The target is a DUF501 domain-containing protein from Aquificota.

Target sequence: MKIEVVENPIVVFENGIYRPEPTRFWILEPELKKAVSKLESEGYIKKLSEEITKDEELFNFFVSLHEKEVKKREEILKRDFPEIYHGQGKWDMVCKKVLLDKNIGIGGIRNFRTKPFKVRCLHLWTAYHLGDEEFKNPIGEFVLSKI

Starting binder sequence: QTNKEILEELFEQVILVFSSDDEETEELAEEVVKDLSKFLKKNGEYEKLKLLQSFYYKYKQELKENKGSYSSDESNEIKQDFAFEVLGIILDLL

Computed backbone of the complex, before any changes:
């Protein structure tokens, strides 16, 4: 139970091909996963989206987290998968189209500079909150305060 | 508009589904399936058409089973699996 989240590589080798994975952190611990899912069923995704959309300072904070993720993904791809970064194969190009697109942020969320704020799921923000000090965030704080 | 150009447009549309984050992406997936199905029929690719239909059916069933969402992580994985399968069809034709 002490391993709450897992960091996955941004590229997974699966069935003989490379698959991009823009989400780096996942909740591993089953009880936490279930508790977060219960909060989602209580309508907090929509509530948080509305609250963050209305709060300009908070919205811009989340934009900065997305921007940070965009840069981090490129650094990781160059460092850990140089063969894909420099490659021109079919699946190299798929990986680069997903992982290097500056309009794609945390968890693959697109158009994160445009309102309304996109939560996607509470698991995502909780996983990043727990997985990396640079990605501590108010959604993760909220979720953890409720469980 | 050439077959290659059509396939390249569909490829870009599937990349959007693959990087998806909501109901708008589900609508895009439906549009891609519709357009790719039309392309496959027109070009006599009936085996690939059956494959696409099976991928879309599986995708819709898995989404339905996870509707009401105990975990949006599972919904995102389902969308990415579907997009990955459809990209395989398109890339085989390119």
């Amino acid at each position: 139970m002490k391993i709450e989240v897992v960091e996955n590589p941004i590229v997974v080798f699966e069935n003989g091909i490379y698959r991009p994975e823009p989400t780096r952190f996942w909740i591993l611990e089953p009880e936490l996963k279930k508790a977060v899912s219960k909060l989602e069923s209580e309508g907090y995704i929509k509530k948080l989206s509305e609250e963050i959309t209305k709060d300009e300072e908070l919205f811009n904070f989340f934009v900065s987290l997305h921007e940070k993720e965009v840069k981090k993904r490129e650094e990781i791809l160059k460092r850990d998968f140089p063969e894909i970064y420099h490659g021109q194969g079919k699946w190299d190009m798929v990986c680069k189209k997903v992982l290097l697109d500056k309009n794609i942020g945390i968890g693959g969320i697109r158009n994160f500079r445009t309102k309304p704020f996109k939560v996607r799921c509470l698991h995502l923000w909780t996983a990043y909150h727990l997985g990396d000090e640079e990605f501590k965030n108010p959604i993760g704080e909220f979720v953890l305060s409720k469980i | 508009q050439t077959n290659k150009e059509i396939l390249e447009e569909l490829f870009e549309q599937v990349i959007l589904v693959f990087s998806s984050d909501d109901e708008e992406t589900e609508e895009l997936a439906e549009e891609v399936v519709k357009d790719l199905s039309k392309f496959l029929k027109k070009n006599g690719e009936y085996e690939k058409l059956k494959l696409l239909q099976s991928f879309y059916y599986k995708y819709k069933q898995e989404l339905k089973e996870n509707k009401g969402s105990y975990s949006s992580d599972e919904s995102n994985e389902i969308k990415q699996d579907f997009a990955f399968e459809v990209l395989g069809i398109i890339l085989d034709l390119l």

Every structure and binding outcome here is a prediction from modeled complexes, not a measurement.

Q: With the starting binder as the parent, does swapping its Gln80 to Leu make a weaker or stronger partner for the target?

A: Weaker, the prediction suggests. Gln80, in helix 4, only grazes the target's Arg19, Glu21 and Pro22, yet with Leu the binder cannot be placed reliably. A polar amide may suit these partly charged surroundings better than a hydrocarbon.

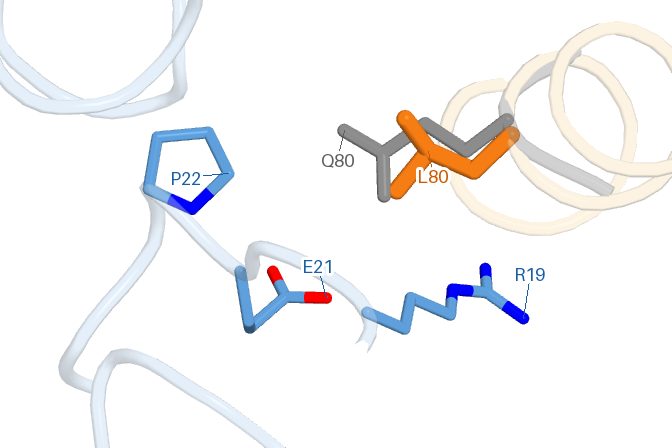
Gln80 to Leu, overlaid on the parent's pose near target Arg19, Glu21 and Pro22, with the old side chain gray, the new one orange and target residues blue. Throughout, dashed lines are the polar contacts of just the one model drawn; the text counts only contacts that most of the models share.

Q: Is the design with Ser72 to Phe better, worse or the same as the parent for binding?

A: About the same in prediction, so the parent stays. Ser72, in the binder's helix 4, hydrogen-bonds to target Glu40 and rests against Cys121. Phe gives up that bond and lies against target Arg120 and Cys121, while binder Asp73 loses touch with target His123. The gains and losses may cancel.

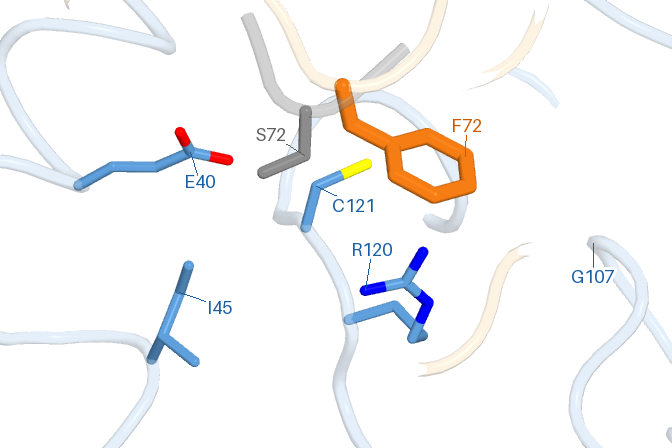
Ser72 to Phe, with target Glu40, Arg120 and Cys121.

Q: Does Asp81 to Gln undermine what the parent already does well?

A: Yes, predicted binding suffers. Asp81, in helix 4, forms a salt bridge with target Arg19, and the Gln design has no dependable binding position. Gln is both neutral and longer, so either lost charge or altered reach could be responsible.

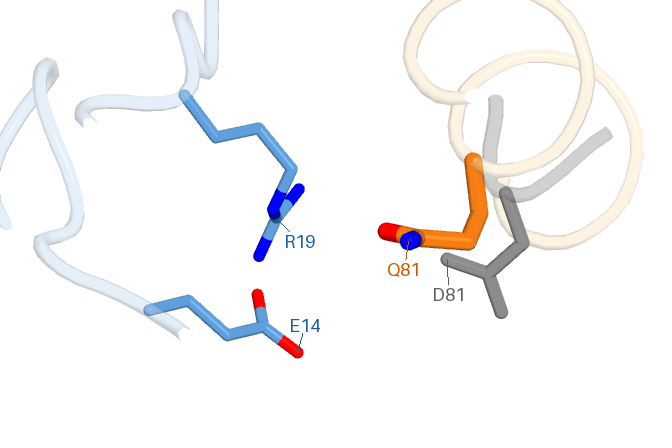
Asp81 to Gln, with target Glu14 and Arg19.

Q: Does Asp73 to Gly make the binder a weaker or stronger partner?

A: Neither, as modeled, and the swap is set aside. Asp73, in helix 4, sits against target Trp26 and His123, whereas Gly only brushes Trp26. Removing the side chain costs so little that Asp probably contributes little here.

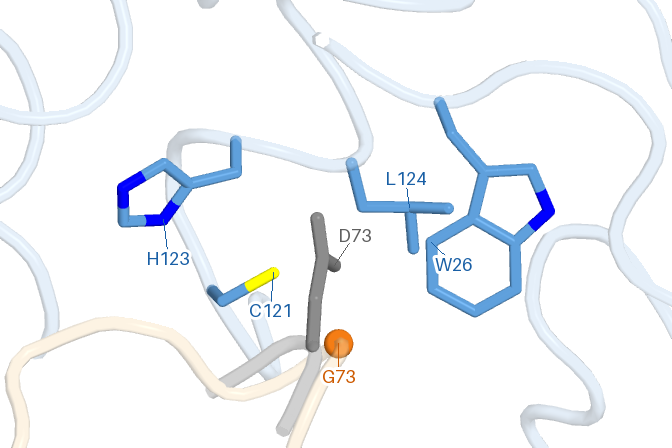
Asp73 to Gly, with target Trp26, Cys121, His123 and Leu124.

Q: Is Tyr70 to Glu better, worse or the same as the parent?

A: Worse, by prediction. Tyr70 lies in a binder loop and makes no lasting contact with the target, yet Glu leaves the binder's placement uncertain. The contacts do not explain this result.

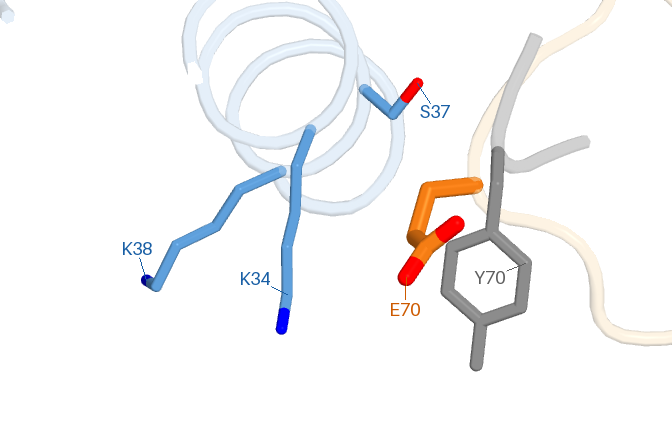
Tyr70 to Glu, with target Lys34, Ser37 and Lys38.

Q: Does Leu91 to Phe undermine the parent's hold on the target?

A: Yes, the modeled hold weakens. Leu91, near the end of helix 4, nestles against target Lys90 and Trp91 and makes a backbone hydrogen bond to Lys90. With Phe, no convincing arrangement emerges. The side chain is still hydrophobic, so its larger, flatter shape may be the difficulty.

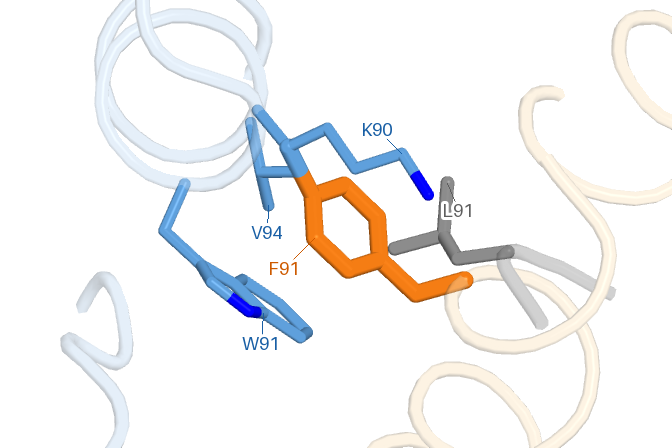
Leu91 to Phe, with target Lys90, Trp91 and Val94.

Q: Is the Phe11 to Trp design a weaker or stronger partner?

A: Weaker, according to the prediction. Phe11, in the binder's helix 1, lies against target Val94 and Lys97, whose side-chain carbons offer a nonpolar surface. The Trp design cannot be positioned with confidence, perhaps because the double ring is too bulky for that spot.

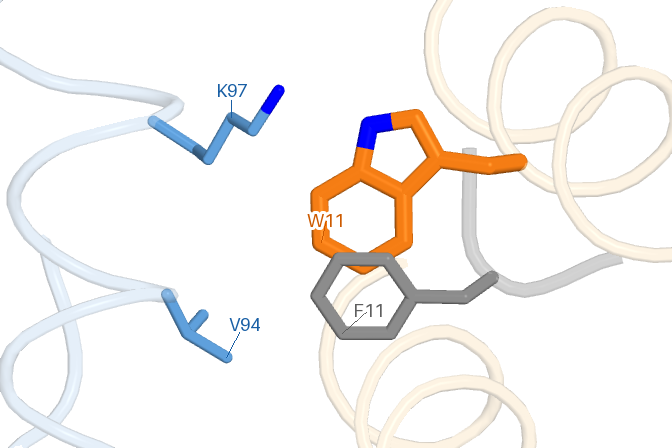
Phe11 to Trp, with target Val94 and Lys97.

Q: How does Glu12 to Lys compare with the parent: better, worse or the same?

A: It is predicted to be worse. Glu12, in helix 1, forms a salt bridge with target Lys97, and after the swap the complex is poorly defined. Reversing the charge probably turns attraction into repulsion. The starting binder remains the parent.

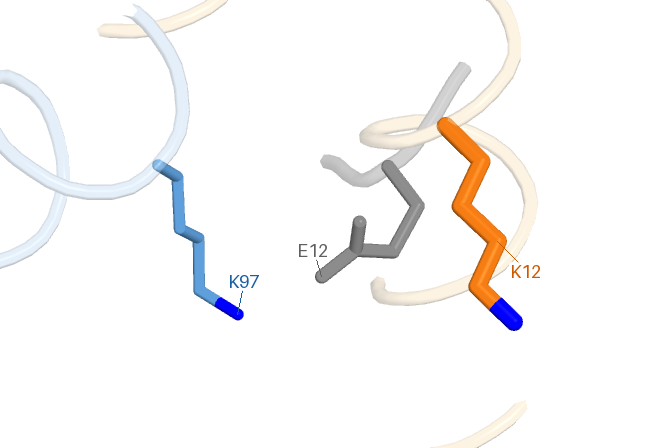
Glu12 to Lys, with target Lys97.

Q: Does Glu77 to Arg undermine what the parent does well?

A: No, it builds on it in the prediction, and this design becomes the parent. In helix 4, Glu77 only skims target Arg19, and Arg77 makes similarly faint contact with target Trp26. Such light contacts do not explain the gain, although a shift in local charge might contribute.

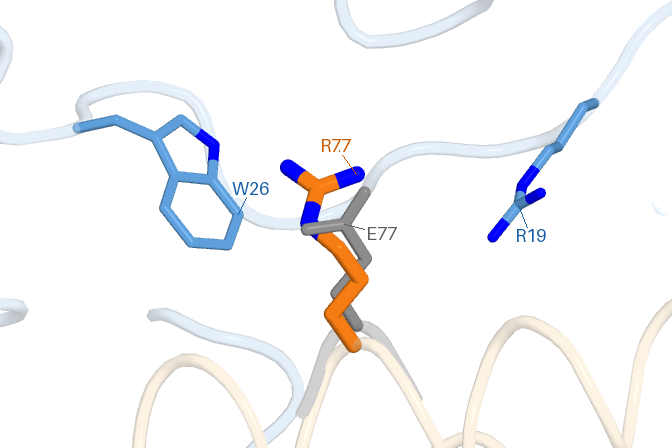
Glu77 to Arg, with target Arg19 and Trp26.

Q: Does Leu91 to Tyr make the new parent a weaker or stronger partner?

A: Weaker, as computed. Tyr still meets target Lys90 but lacks Leu's backbone hydrogen bond and its contact with target Trp91. Elsewhere, binder Leu16 parts from target Arg110, and binder Ser72 from target Cys121. Accommodating the ring may shift the binder as a whole.

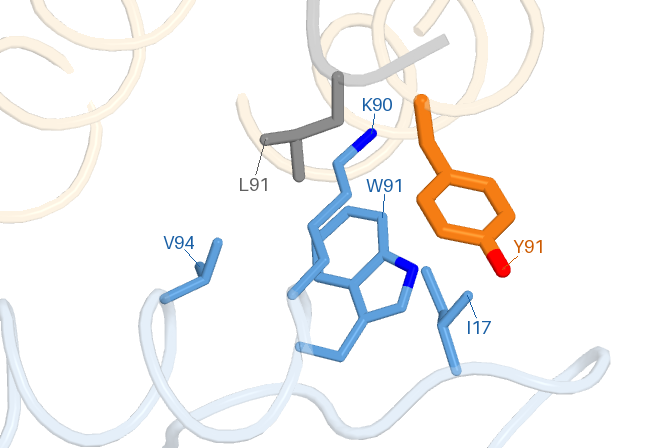
Leu91 to Tyr, with target Ile17, Lys90, Trp91 and Val94.

Q: Is Leu91 to Arg better, worse or the same as the parent?

A: Far worse in prediction. Where Leu fits against target Lys90 and Trp91, Arg yields no trustworthy placement. A positive charge beside Lys90 may add to the problem of size and shape that Phe and Tyr suggest. Leu stays.

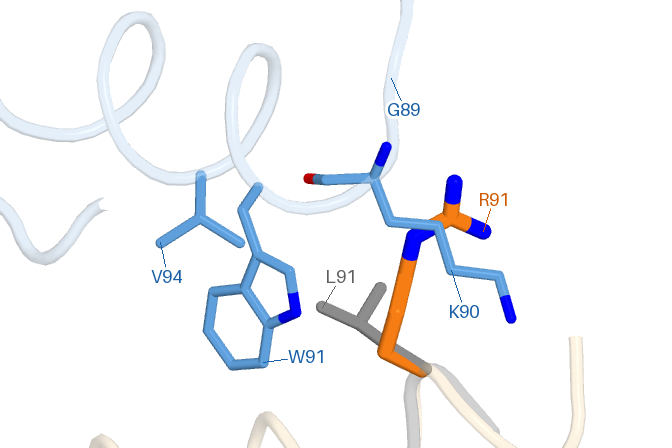
Leu91 to Arg, overlaid on the parent's pose near target Lys90, Trp91 and Val94.

Q: Does Asp81 to Glu undermine the parent's binding?

A: Yes, and the predicted loss is large. Asp81 pairs with target Arg19, and although Glu keeps the negative charge, the design finds no clear seat on the target. Glu and Gln are both one carbon longer than Asp and both do worse, which suggests that reach matters and charge alone is not enough.

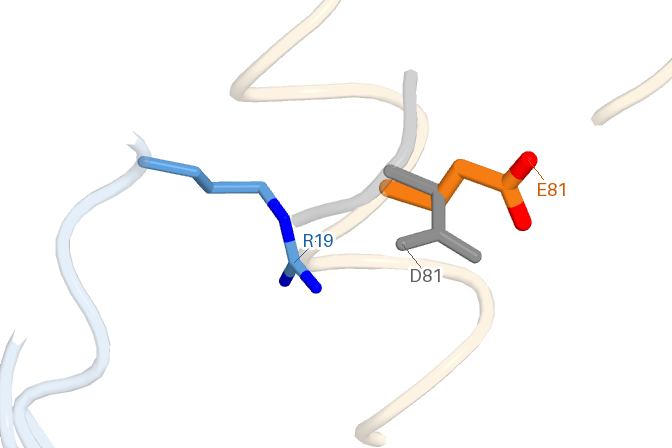
Asp81 to Glu, with target Arg19.

Q: Is the Phe18 to Tyr design a weaker or stronger partner?

A: Far stronger, the prediction indicates, and it becomes the parent, keeping Arg77. Phe18, in helix 1, makes only glancing contact with target Pro20 and Val98 in the previous parent. Tyr settles against both and hydrogen-bonds to target Arg19 and the backbone of Pro20. Its added hydroxyl plausibly anchors the ring on this nonpolar patch.

Other contacts shift too. Binder Ile15 gains target Val94 and Lys97, and binder Ser19 trades target Arg110 for Val98, while binder Ser72 and Asn76 lose their packing with target Cys121 and Arg120, respectively.

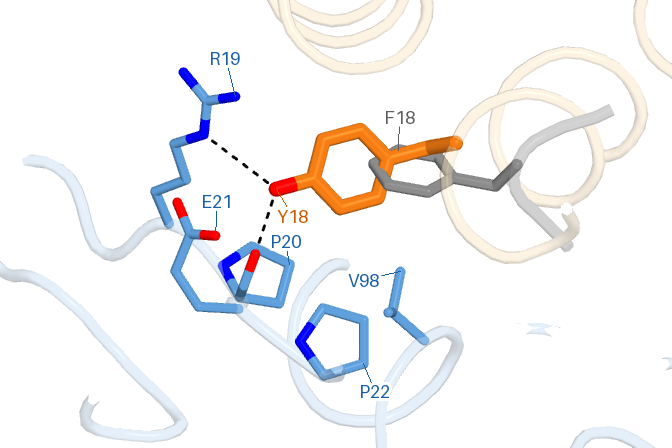
Phe18 to Tyr, with target Arg19, Pro20 and Val98.

Q: Is Glu8 to Asn better, worse or the same as this parent?

A: About the same, as modeled, so it is not carried forward. Neither residue at this helix 1 position keeps steady contact with the target, which may be why the swap is tolerated. A hydrogen bond appears between binder Ser20 and the backbone of target Gly108, without evident benefit.

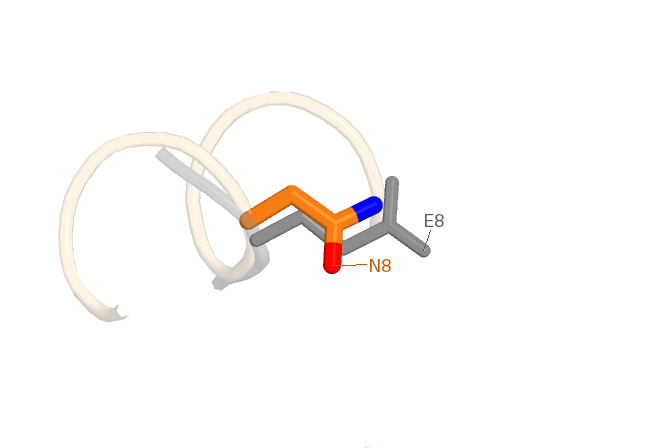
Glu8 to Asn, with no target residue near enough to be drawn.

Q: Does Asp73 to Gln undermine what the parent already achieves?

A: No, it improves predicted binding and gives the next parent. Before the swap, Asp73 touches target Trp26 and forms a salt bridge with Arg120. Gln gives up the bridge, keeps Trp26 and reaches target Cys121 and Leu124. The longer, neutral side chain seems to fill this site better, consistent with the earlier sign from Gly that Asp adds little.

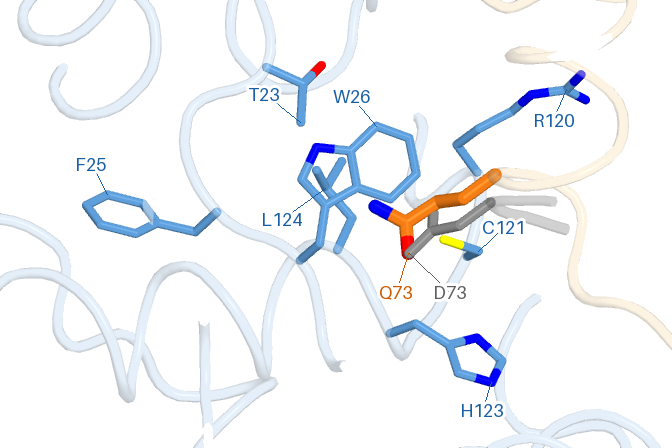
Asp73 to Gln, with target Trp26, Arg120, Cys121 and Leu124.

Q: Does Phe84 to Leu make the binder a weaker or stronger partner?

A: Weaker, by prediction, so Phe stays. Phe84, in helix 4, spans target Ile17, Arg19 and Trp91, while Leu misses Ile17. Binder Tyr18 also loses its hydrogen bond to target Arg19, and binder Asp21 and Ser71 no longer rest on target Gly108 and His123, respectively. The broad ring may help seat the wider interface.

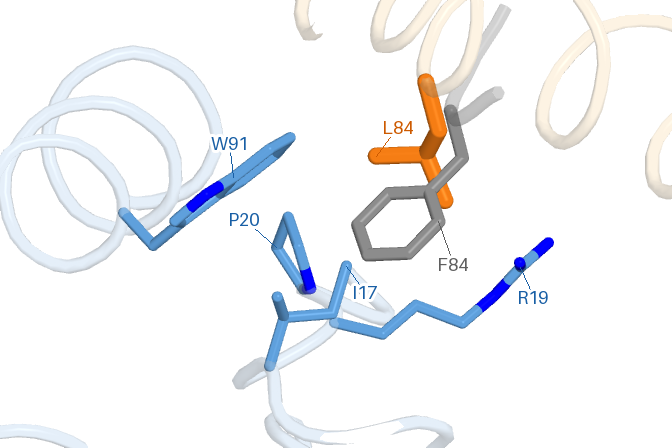
Phe84 to Leu, with target Ile17, Arg19, Pro20 and Trp91.

Q: Which design is best overall?

A: The one combining Glu77 to Arg, Phe18 to Tyr and Asp73 to Gln. It is predicted to bind far better than the starting binder, and its interface is modeled with confidence.

Final binder sequence: QTNKEILEELFEQVILVYSSDDEETEELAEEVVKDLSKFLKKNGEYEKLKLLQSFYYKYKQELKENKGSYSSQESNRIKQDFAFEVLGIILDLL

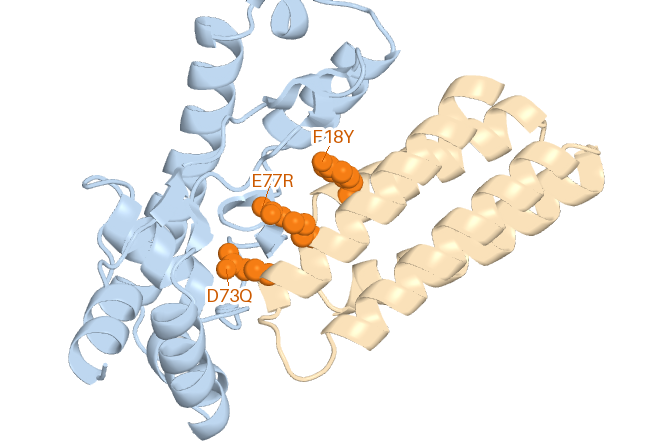
The whole final complex, with the target pale blue, the binder pale orange and the side chains that differ from the start as orange spheres.

Q: What does this target want from a binder?

A: The predictions favor closely fitted nonpolar side chains on helices 1 and 4, supported by well-placed polar groups. In helix 1, Phe11 and Ile15 cover the target patch of Val94, Lys97 and Val98, and acidic Glu12 pairs with Lys97. Binder position 18 gives the largest gain with Tyr, whose ring and hydroxyl suit target Arg19, Pro20 and Val98.

In helix 4, they favor a short acid at 81 for target Arg19, an aromatic ring at 84 for target Ile17, Arg19 and Trp91, and Leu at 91 for target Lys90 and Trp91. Gln is preferred at 73, as is Arg at 77 for less clear reasons. The final model also pairs binder Asp21 with target Arg120, Asp22 and Glu24 with target Arg110, and Glu74 with target Lys33, though no swap tests these salt bridges.

On the binder, the predictions argue most strongly against Glu at 81 and Arg at 91. They also disfavor Gln at 81, Phe or Tyr at 91, a bigger ring at 11, a positive charge at 12, Glu at 70, and Leu at 80 or 84.